Q: The target is a fatty acid-binding protein-like protein from Paramacrobiotus metropolitanus, possibly just one domain of it: MAKIAGKYEYQNDDGNFEQYLRATGLSEEHIEIGKQLRPTLEFSKSGDEYTMKITSEVINKDVKFKLNEEVNEKTPSGKNIKATYTLNGDRLVQKQTLESGFTATIDHEFRDDGLTLTYTWNGGKAVRHYKRV

The starting design is a minibinder of 68 residues: MSAKLQKVIDTLGGYPGFEEVFSKAMRVEAANPSISEEDLMKAAVKFMVELIKRNRRIRNGLSPDPNQ

The two are predicted to dock like this:
């Protein structure tokens, strides 16, 4: 049983997150800032609606979604995206498409002790690890 | 205000805490009036990163600096 609801603090990554930021088309200035951030993710559910609260040193944003329903949302950097979330056991899979046509899949693997995010796009893969608090 | 400083505002002005970064960027330009737009922007980004690291240490309740 996955306990999606909870608060997860950033621990570390595999060193590839900057490549993901660059692939999304961020400017060098925003990449240099974004690669420094260590966010906290807090998930909650009310009825069929999920909220993912993203906070960091300079970001505070709520993302709201329902499973299997495409939504328009903004990334923490302010880019417009279309996103669809599906739940497969203990994995919440986000498929995102930016206005540029860039696409990526972000797999959220929930565990009792933490959360692993795997970012996959054409040209790379990045992994970030969070501890459940 | 110079065009160089306006570019800094246009690029970084949306970040929380930017006011402190902008004050530092203004002082850099005042001390080095011939600084290129690129070099001033690099300095401003560095100040943003320093602010982020400071905020992280404060948030974690730990010493602001390692001993080195």
């Amino acid at each position: 049983m996955a306990k999606i609801a909870g608060k997860y603090e950033y621990q570390n990554d595999d060193g590839n997150f900057e490549q993901y930021l660059r692939a999304t088309g961020l400017s060098e200035e925003h990449i240099e800032i974004g690669k420094q951030l260590r966010p906290t993710l807090e998930f909650s559910k009310s009825g069929d609606e999920y909220t993912m609260k993203i906070t960091s040193e300079v970001i505070n944003k709520d993302v709201k979604f329902k499973l299997n329903e495409e939504v328009n949302e903004k990334t923490p950097s302010g880019k417009n995206i279309k996103a669809t979330y599906t739940l497969n056991g203990d994995r919440l899979v986000q498929k995102q498409t930016l206005e540029s046509g860039f696409t990526a899949t972000i797999d959220h693997e929930f565990r009792d002790d933490g959360l692993t995010l795997t970012y996959t796009w054409n040209g790379g893969k990045a992994v970030r690890h969070y501890k459940r608090v | 205000m110079s065009a160089k400083l306006q570019k800094v505002i246009d690029t970084l002005g949306g970040y929380p805490g930017f006011e402190e970064v902008f004050s530092k960027a203004m002082r850099v330009e005042a001390a080095n009036p011939s600084i290129s737009e690129e070099d001033l922007m690099k300095a401003a980004v560095k100040f943003m990163v320093e602010l982020i690291k400071r905020n992280r240490r404060i948030r974690n309740g730990l010493s602001p600096d390692p001993n080195q």

Where do they meet?

A: The target offers helical residues Glu29, His30, Glu32, Ile33 and Gln36, loop residues Leu37, Arg38 and Ser56 through Ile59, and Asn60 on a strand. The binder faces this site with its first helix, the following loop and its third helix. All structures and binding changes here are computational predictions, not observations.

Q: Ile52, on the binder's third helix, rests against the target's Gln36, Leu37, Glu57 and Val58. How does valine in place of Ile52 look for binding?

A: Promising: predicted binding improves, and this design becomes the running best. Valine keeps the same partners, so the contacts don't explain the gain. Perhaps a smaller branched side chain fits more comfortably.

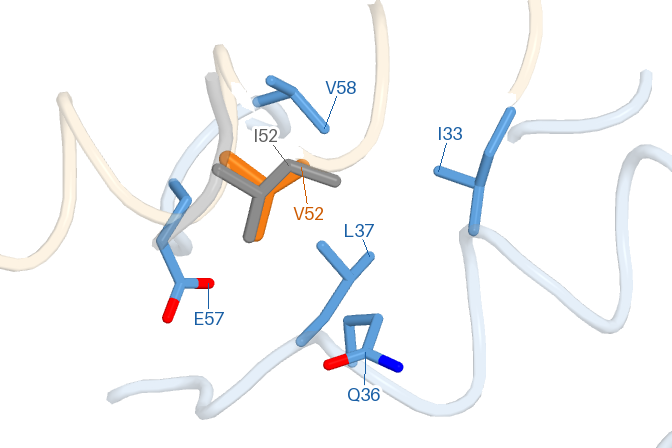
Valine in place of Ile52 near Ile33, Gln36, Leu37, Glu57 and Val58, with the old side chain gray, the new one orange and target residues blue. Throughout, dashed lines are the polar contacts of just the one model drawn; the text follows the consensus of the predictions, so the two can differ.

Q: Met41, on the same helix, touches the target's Glu29. Would phenylalanine in place of Met41 leave the binder binding any differently from the running best?

A: Yes, far more weakly in the prediction. The ring still touches Glu29, while the binder's Thr11 shifts its packing from Glu29 to the target's His30. A rigid ring may fit poorly where flexible methionine can adapt.

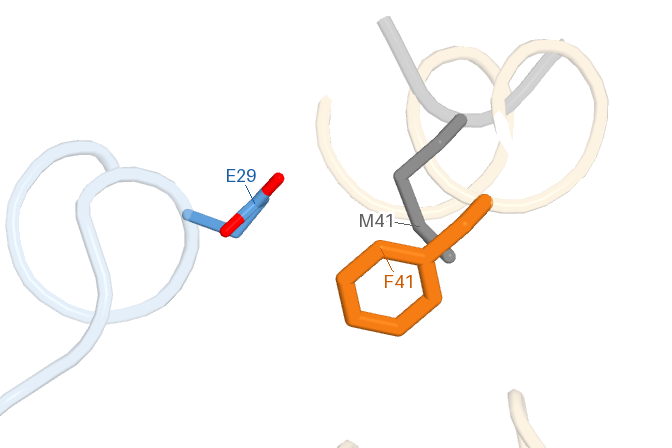
Phenylalanine in place of Met41, beside the target's Glu29.

Q: The binder's loop residue Tyr15 hydrogen-bonds to the target's His30 and lies against it and Ile33. How would histidine in place of Tyr15 change the interaction?

A: It is predicted to weaken it. Histidine meets the target's Ile59 instead, and the loop's contacts rearrange, with the binder's Phe18 reaching Val58 and Ile59 as Pro16 leaves Val58. The shorter ring probably cannot reproduce tyrosine's reach to His30.

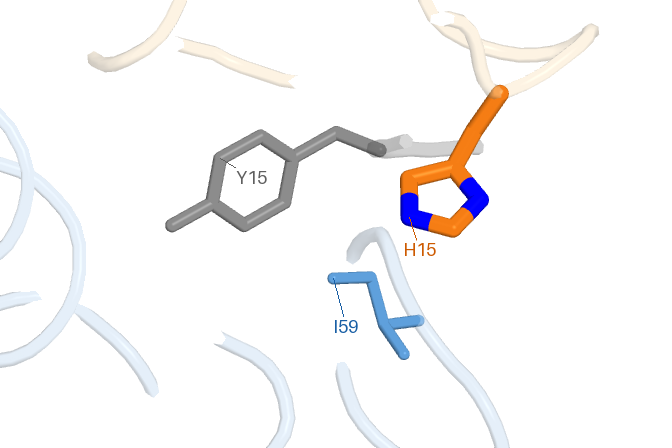
Histidine in place of Tyr15 near the target's Ile59, with the old binder laid onto the new pose.

Q: Arg56, on the binder's third helix, hydrogen-bonds to the target's Gln36 backbone, forms a salt bridge with Glu57 and lies against the like-charged Arg38. What's the verdict on isoleucine in place of Arg56?

A: Unfavourable, with much weaker predicted binding. Isoleucine touches Arg38 and Glu57 but makes neither polar bond, and the binder's Asn55 loses a hydrogen bond to the Glu57 backbone. Those losses seem to outweigh any relief from charge repulsion.

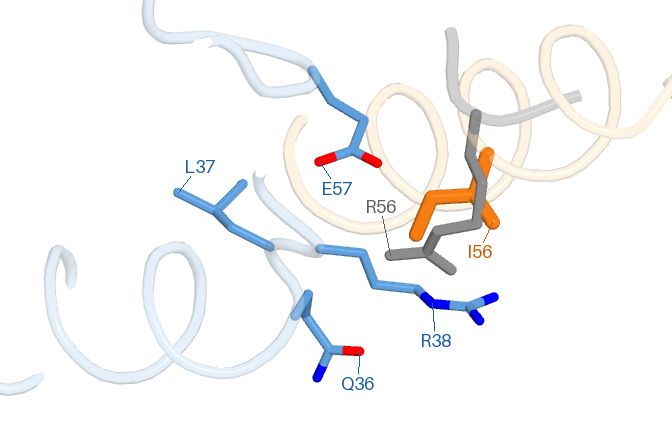
Isoleucine in place of Arg56, with the target's Gln36, Leu37, Arg38 and Glu57.

Q: The binder's Arg59 hydrogen-bonds to the target's Arg38 backbone, touches Ser56 and forms a salt bridge with Glu57. Could tyrosine in place of Arg59 weaken the interaction?

A: Yes, the model expects it to. Only the Ser56 contact survives. Arginine's charged tip can serve a backbone carbonyl and a carboxylate together, which tyrosine apparently cannot do here.

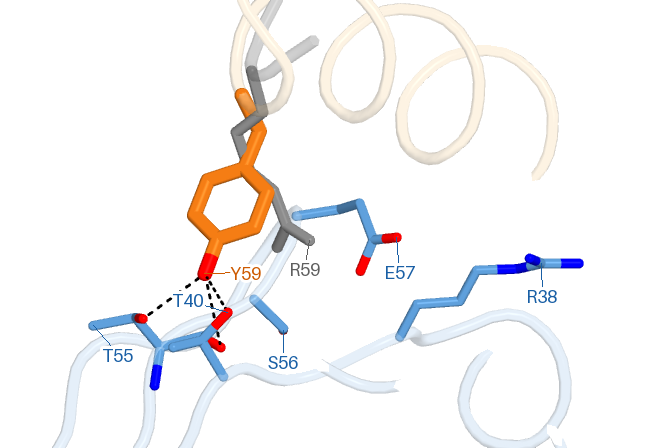
Tyrosine in place of Arg59, with the target's Arg38, Thr40, Thr55, Ser56 and Glu57.

Q: The running best still has Arg56, bonded to the target's Gln36 and Glu57. How does tryptophan in place of Arg56 look?

A: Poor; computed binding deteriorates, though less than with isoleucine. The ring lies against the target's Arg38 and Glu57 without either of arginine's bonds. Its broad surface may offer partial compensation.

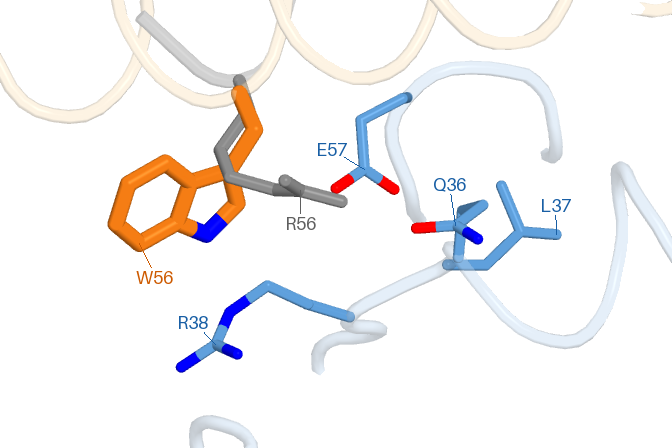
Tryptophan in place of Arg56, near the target's Gln36, Arg38 and Glu57.

Q: Would leucine in place of Arg56, at that same spot by the target's Gln36, Arg38 and Glu57, make the binder bind any differently?

A: Yes, much more weakly, according to the model. Leucine touches Arg38 and Glu57 but has no polar group to offer. The binder's Asn55 keeps its hydrogen bond this time, which points to arginine's own bonds as the important loss.

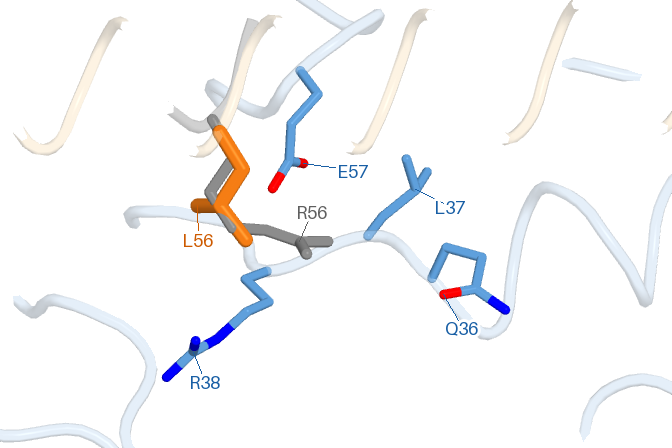
Leucine in place of Arg56, alongside the target's Gln36, Arg38 and Glu57.

Q: Pro16, in the binder's loop, leans on the target's Val58. How would valine in place of Pro16 change the interaction?

A: It would strengthen it, by prediction, and this swap joins Val52 in the running best. Val16 makes a backbone-to-backbone hydrogen bond with Val58 and touches both it and Ile59. The binder's Tyr15 and Met48 also reach Val58. Proline has no backbone NH, so supplying one probably allows the new bond.

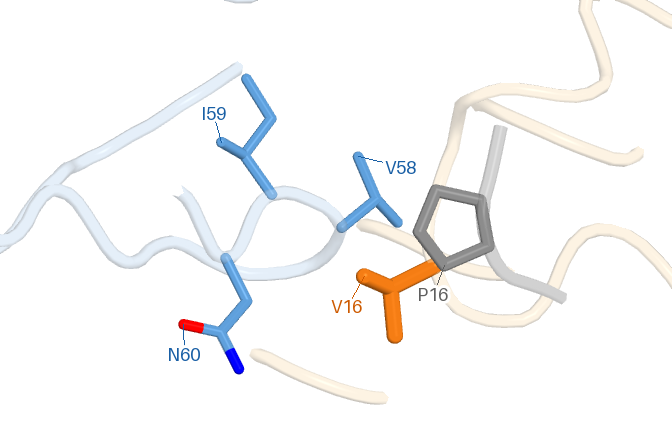
Valine in place of Pro16, with the target's Val58, Ile59 and Asn60.

Q: What's the verdict on asparagine in place of Arg56, the binder residue linking the target's Gln36 backbone and Glu57?

A: Unfavourable: modelled binding is weaker. Asparagine keeps the Gln36 hydrogen bond and touches Arg38, but seems too short to engage Glu57 too. The binder's Val52 also loses touch with Glu57, and Asn55 and Arg59 lose their polar bonds to it.

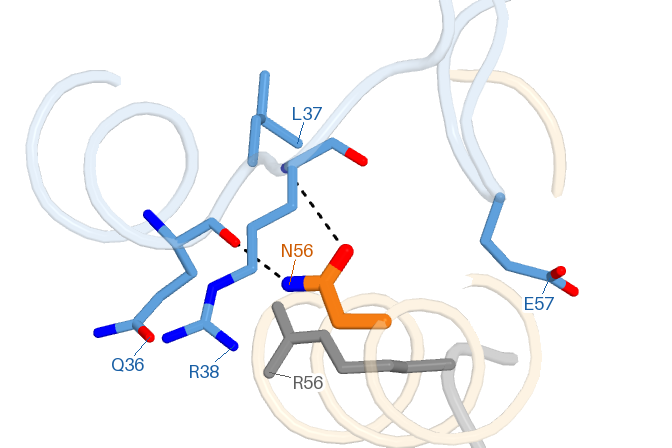
Asparagine in place of Arg56, near the target's Gln36, Arg38 and Glu57.

Q: The binder's Tyr15 now touches the target's Val58 as well as Ile33 and its hydrogen-bond partner His30. Could isoleucine in place of Tyr15 weaken the interaction?

A: Yes, and the predicted drop is large. Isoleucine keeps only Val58, and the binder's Val16 loses Ile59. As with histidine, the His30 and Ile33 contacts vanish, suggesting that tyrosine's long ring and hydroxyl are what engage the target's helix.

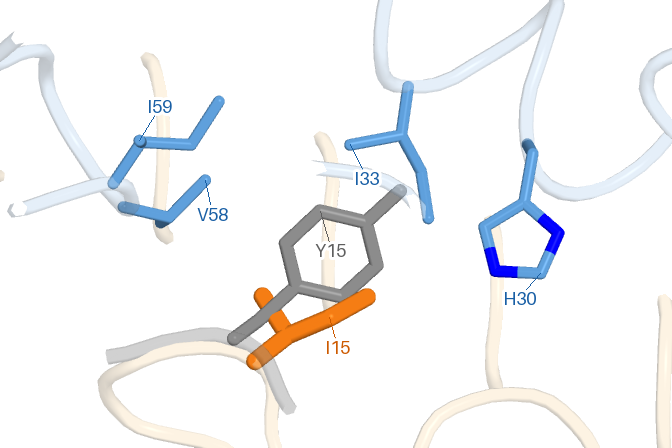
Isoleucine in place of Tyr15, with the target's His30, Ile33, Val58 and Ile59.

Q: How does glutamine in place of Arg56 look, given arginine's hydrogen bond to the target's Gln36 and salt bridge to Glu57?

A: Unremarkable, with predicted binding about unchanged, so arginine stays. Glutamine hydrogen-bonds to both the Gln36 backbone and Glu57, and no longer touches Arg38. Bridging those partners seems to matter more than carrying a positive charge.

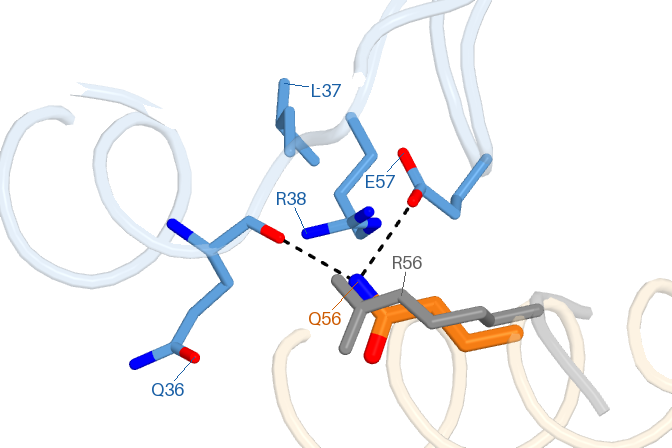
Glutamine in place of Arg56, with the target's Gln36, Leu37, Arg38 and Glu57.

Q: The binder's Val16 bonds to the target's Val58 backbone and touches Val58 and Ile59. Would alanine in place of Val16 bind any differently from the running best?

A: No, essentially no differently in the model. Alanine gives up Ile59 but keeps the Val58 contact and hydrogen bond, so valine's advantage over proline likely comes from the backbone.

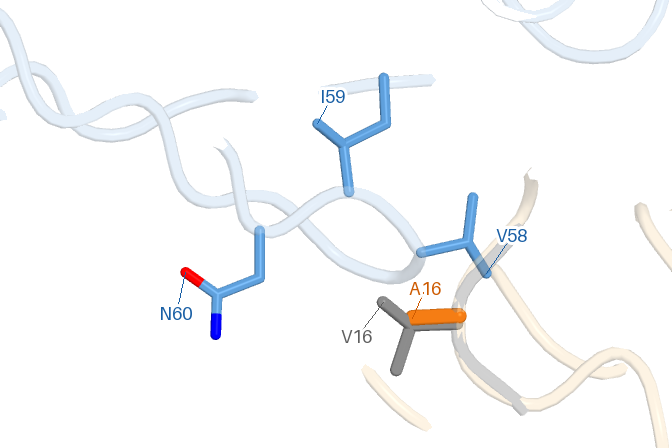
Alanine in place of Val16, beside the target's Val58, Ile59 and Asn60.

Q: How would lysine in place of Val16, against the target's Val58 and Ile59, change the interaction?

A: It likely wouldn't, going by the prediction. Lysine also keeps the Val58 contact and backbone bond while losing Ile59. It forms no salt bridge, so its charge appears to add little.

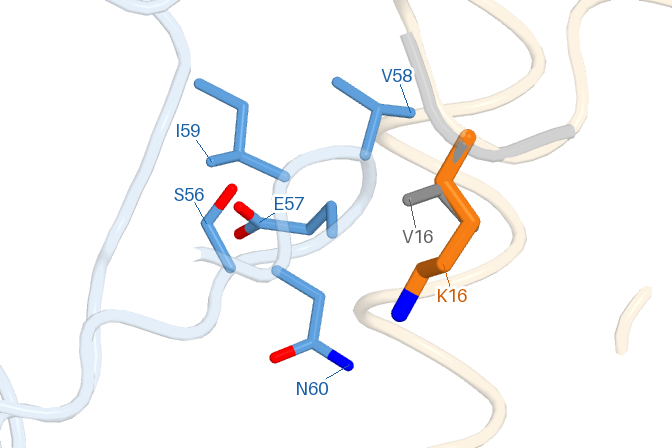
Lysine in place of Val16, with the target's Ser56 through Asn60.

Q: Asn55, on the binder's third helix, touches the target's Glu57 and hydrogen-bonds to its backbone. What's the verdict on valine in place of Asn55?

A: Neutral. Computed binding is about the same, and asparagine stays. Valine keeps the contact without the hydrogen bond, suggesting that this bond is dispensable or that nonpolar packing makes up for it.

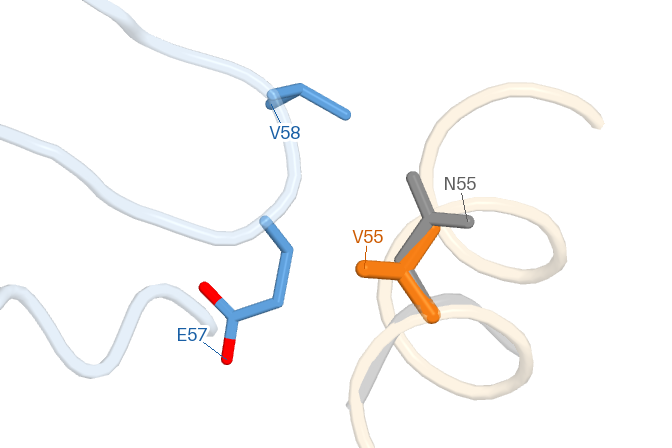
Valine in place of Asn55, near the target's Glu57 and Val58.

Q: Pro66, in the binder's tail, has no lasting contact with the target. Could lysine in place of Pro66 weaken the interaction?

A: Unlikely; it is predicted to stay similar. Lysine finds no steady partner either, probably because this position lies away from the interface.

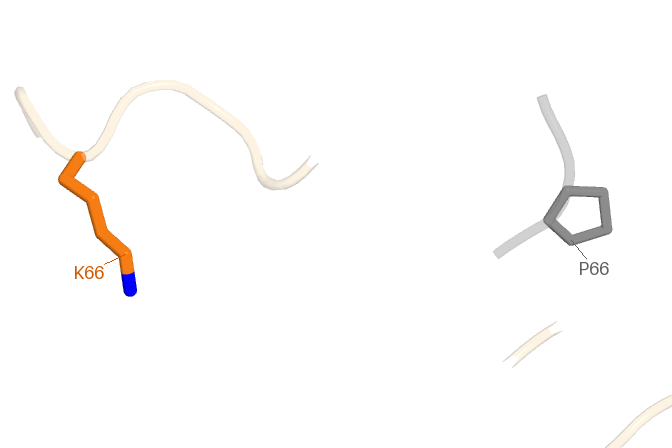
Lysine in place of Pro66, with the old binder laid onto the new pose and no target residue close enough to draw.

Q: Leu12, on the binder's first helix, only grazes the target's Ile33. How does isoleucine in place of Leu12 look?

A: Unremarkable: modelled binding hardly moves, and leucine is kept. Isoleucine sits more firmly against Ile33, but trading one similar hydrophobic side chain for another seems to gain too little to matter.

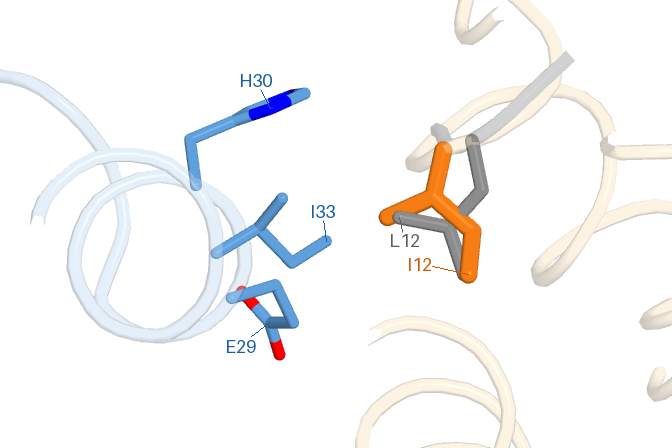
Isoleucine in place of Leu12, with the target's Glu29, His30 and Ile33.

Q: Would leucine in place of Val16, which touches the target's Val58 and Ile59, leave the binder binding any differently?

A: No, the prediction is much the same, so valine remains. Leucine keeps those contacts and the backbone bond, and also reaches the target's Asn60. Again, the backbone seems to count more than side-chain size.

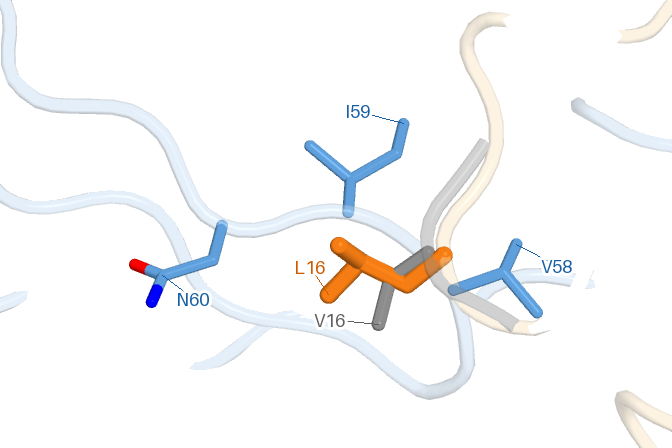
Leucine in place of Val16, near the target's Val58, Ile59 and Asn60.

Q: The binder's Arg56 bonds to the target's Gln36 and Glu57 but sits beside the positive Arg38. How would glutamate in place of Arg56 change the interaction?

A: It is expected to weaken it. Glutamate forms a salt bridge with Arg38 but loses both original bonds. The binder's Asn55 and Arg59 also lose their hydrogen bonds to the target's backbone. A carboxylate cannot donate to a carbonyl and probably repels Glu57, so the new pairing seems a poor trade.

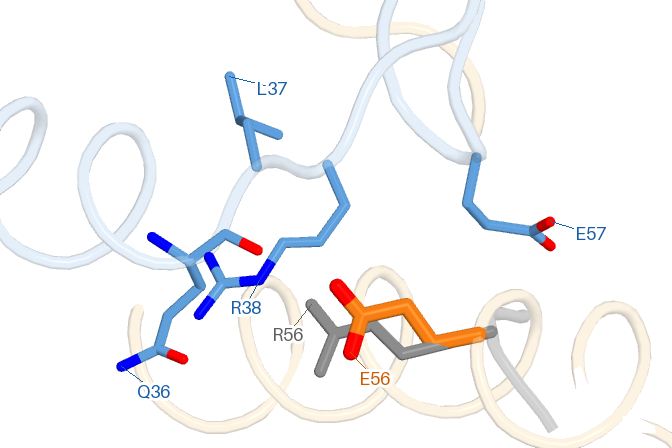
Glutamate in place of Arg56, with the target's Gln36, Leu37, Arg38 and Glu57.

Q: Leu51, on the binder's third helix, rests on the target's Val58. What's the verdict on tryptophan in place of Leu51?

A: Unfavourable, with far weaker predicted binding. Tryptophan only brushes Glu57 and Val58, and the binder's Val16 loses the target's Ile59. The ring is probably too bulky to settle where leucine does.

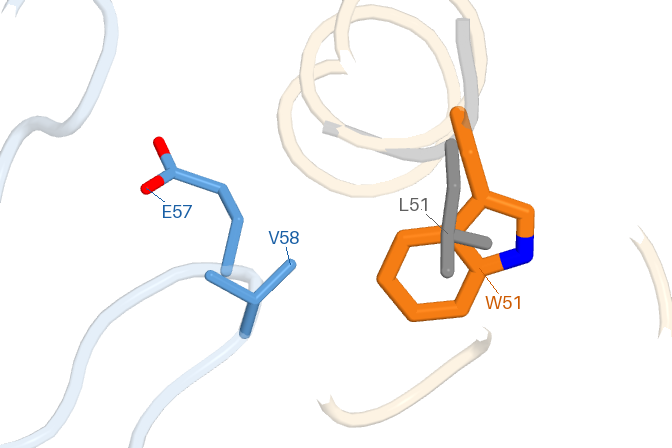
Tryptophan in place of Leu51, beside the target's Glu57 and Val58.

Q: Which design is best overall?

A: The one with valine in place of both Ile52 and Pro16. Its interface is confidently modelled, and its predicted binding is far better than the starting design's. Its sequence is: MSAKLQKVIDTLGGYVGFEEVFSKAMRVEAANPSISEEDLMKAAVKFMVELVKRNRRIRNGLSPDPNQ

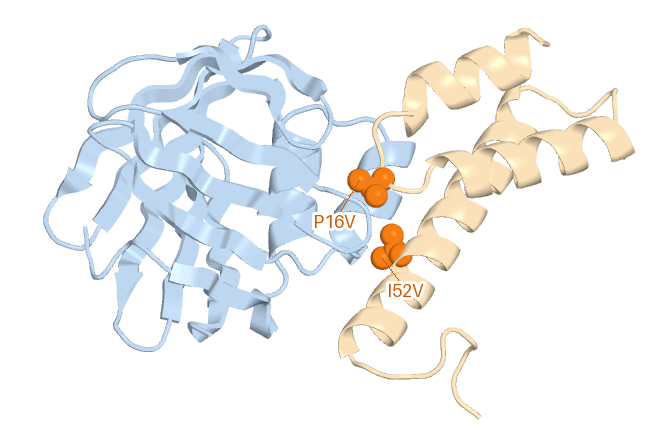
The whole final complex, with the target pale blue, the binder pale orange and the side chains that differ from the start as orange spheres.

Q: What does this target want from a binder?

A: The predictions favour modest nonpolar side chains around the target's Val58, flanked by well-placed polar bonds. On the binder, that means valine at 52, leucine at 51 and a backbone at 16 that can hydrogen-bond to Val58, whether the residue is valine, alanine, lysine or leucine. Position 15 favours tyrosine, reaching the target's His30 and Ile33. Position 56 needs a long hydrogen-bond donor, arginine or glutamine, to link the target's Gln36 backbone and Glu57, while arginine at 59 links Glu57 and the Arg38 backbone.

The predictions argue against proline at 16, shorter side chains at 15, nonpolar, short or acidic ones at 56, and the aromatic swaps at 41, 51 and 59. Binder positions 12, 55 and 66 appear tolerant, though each is judged on a single swap.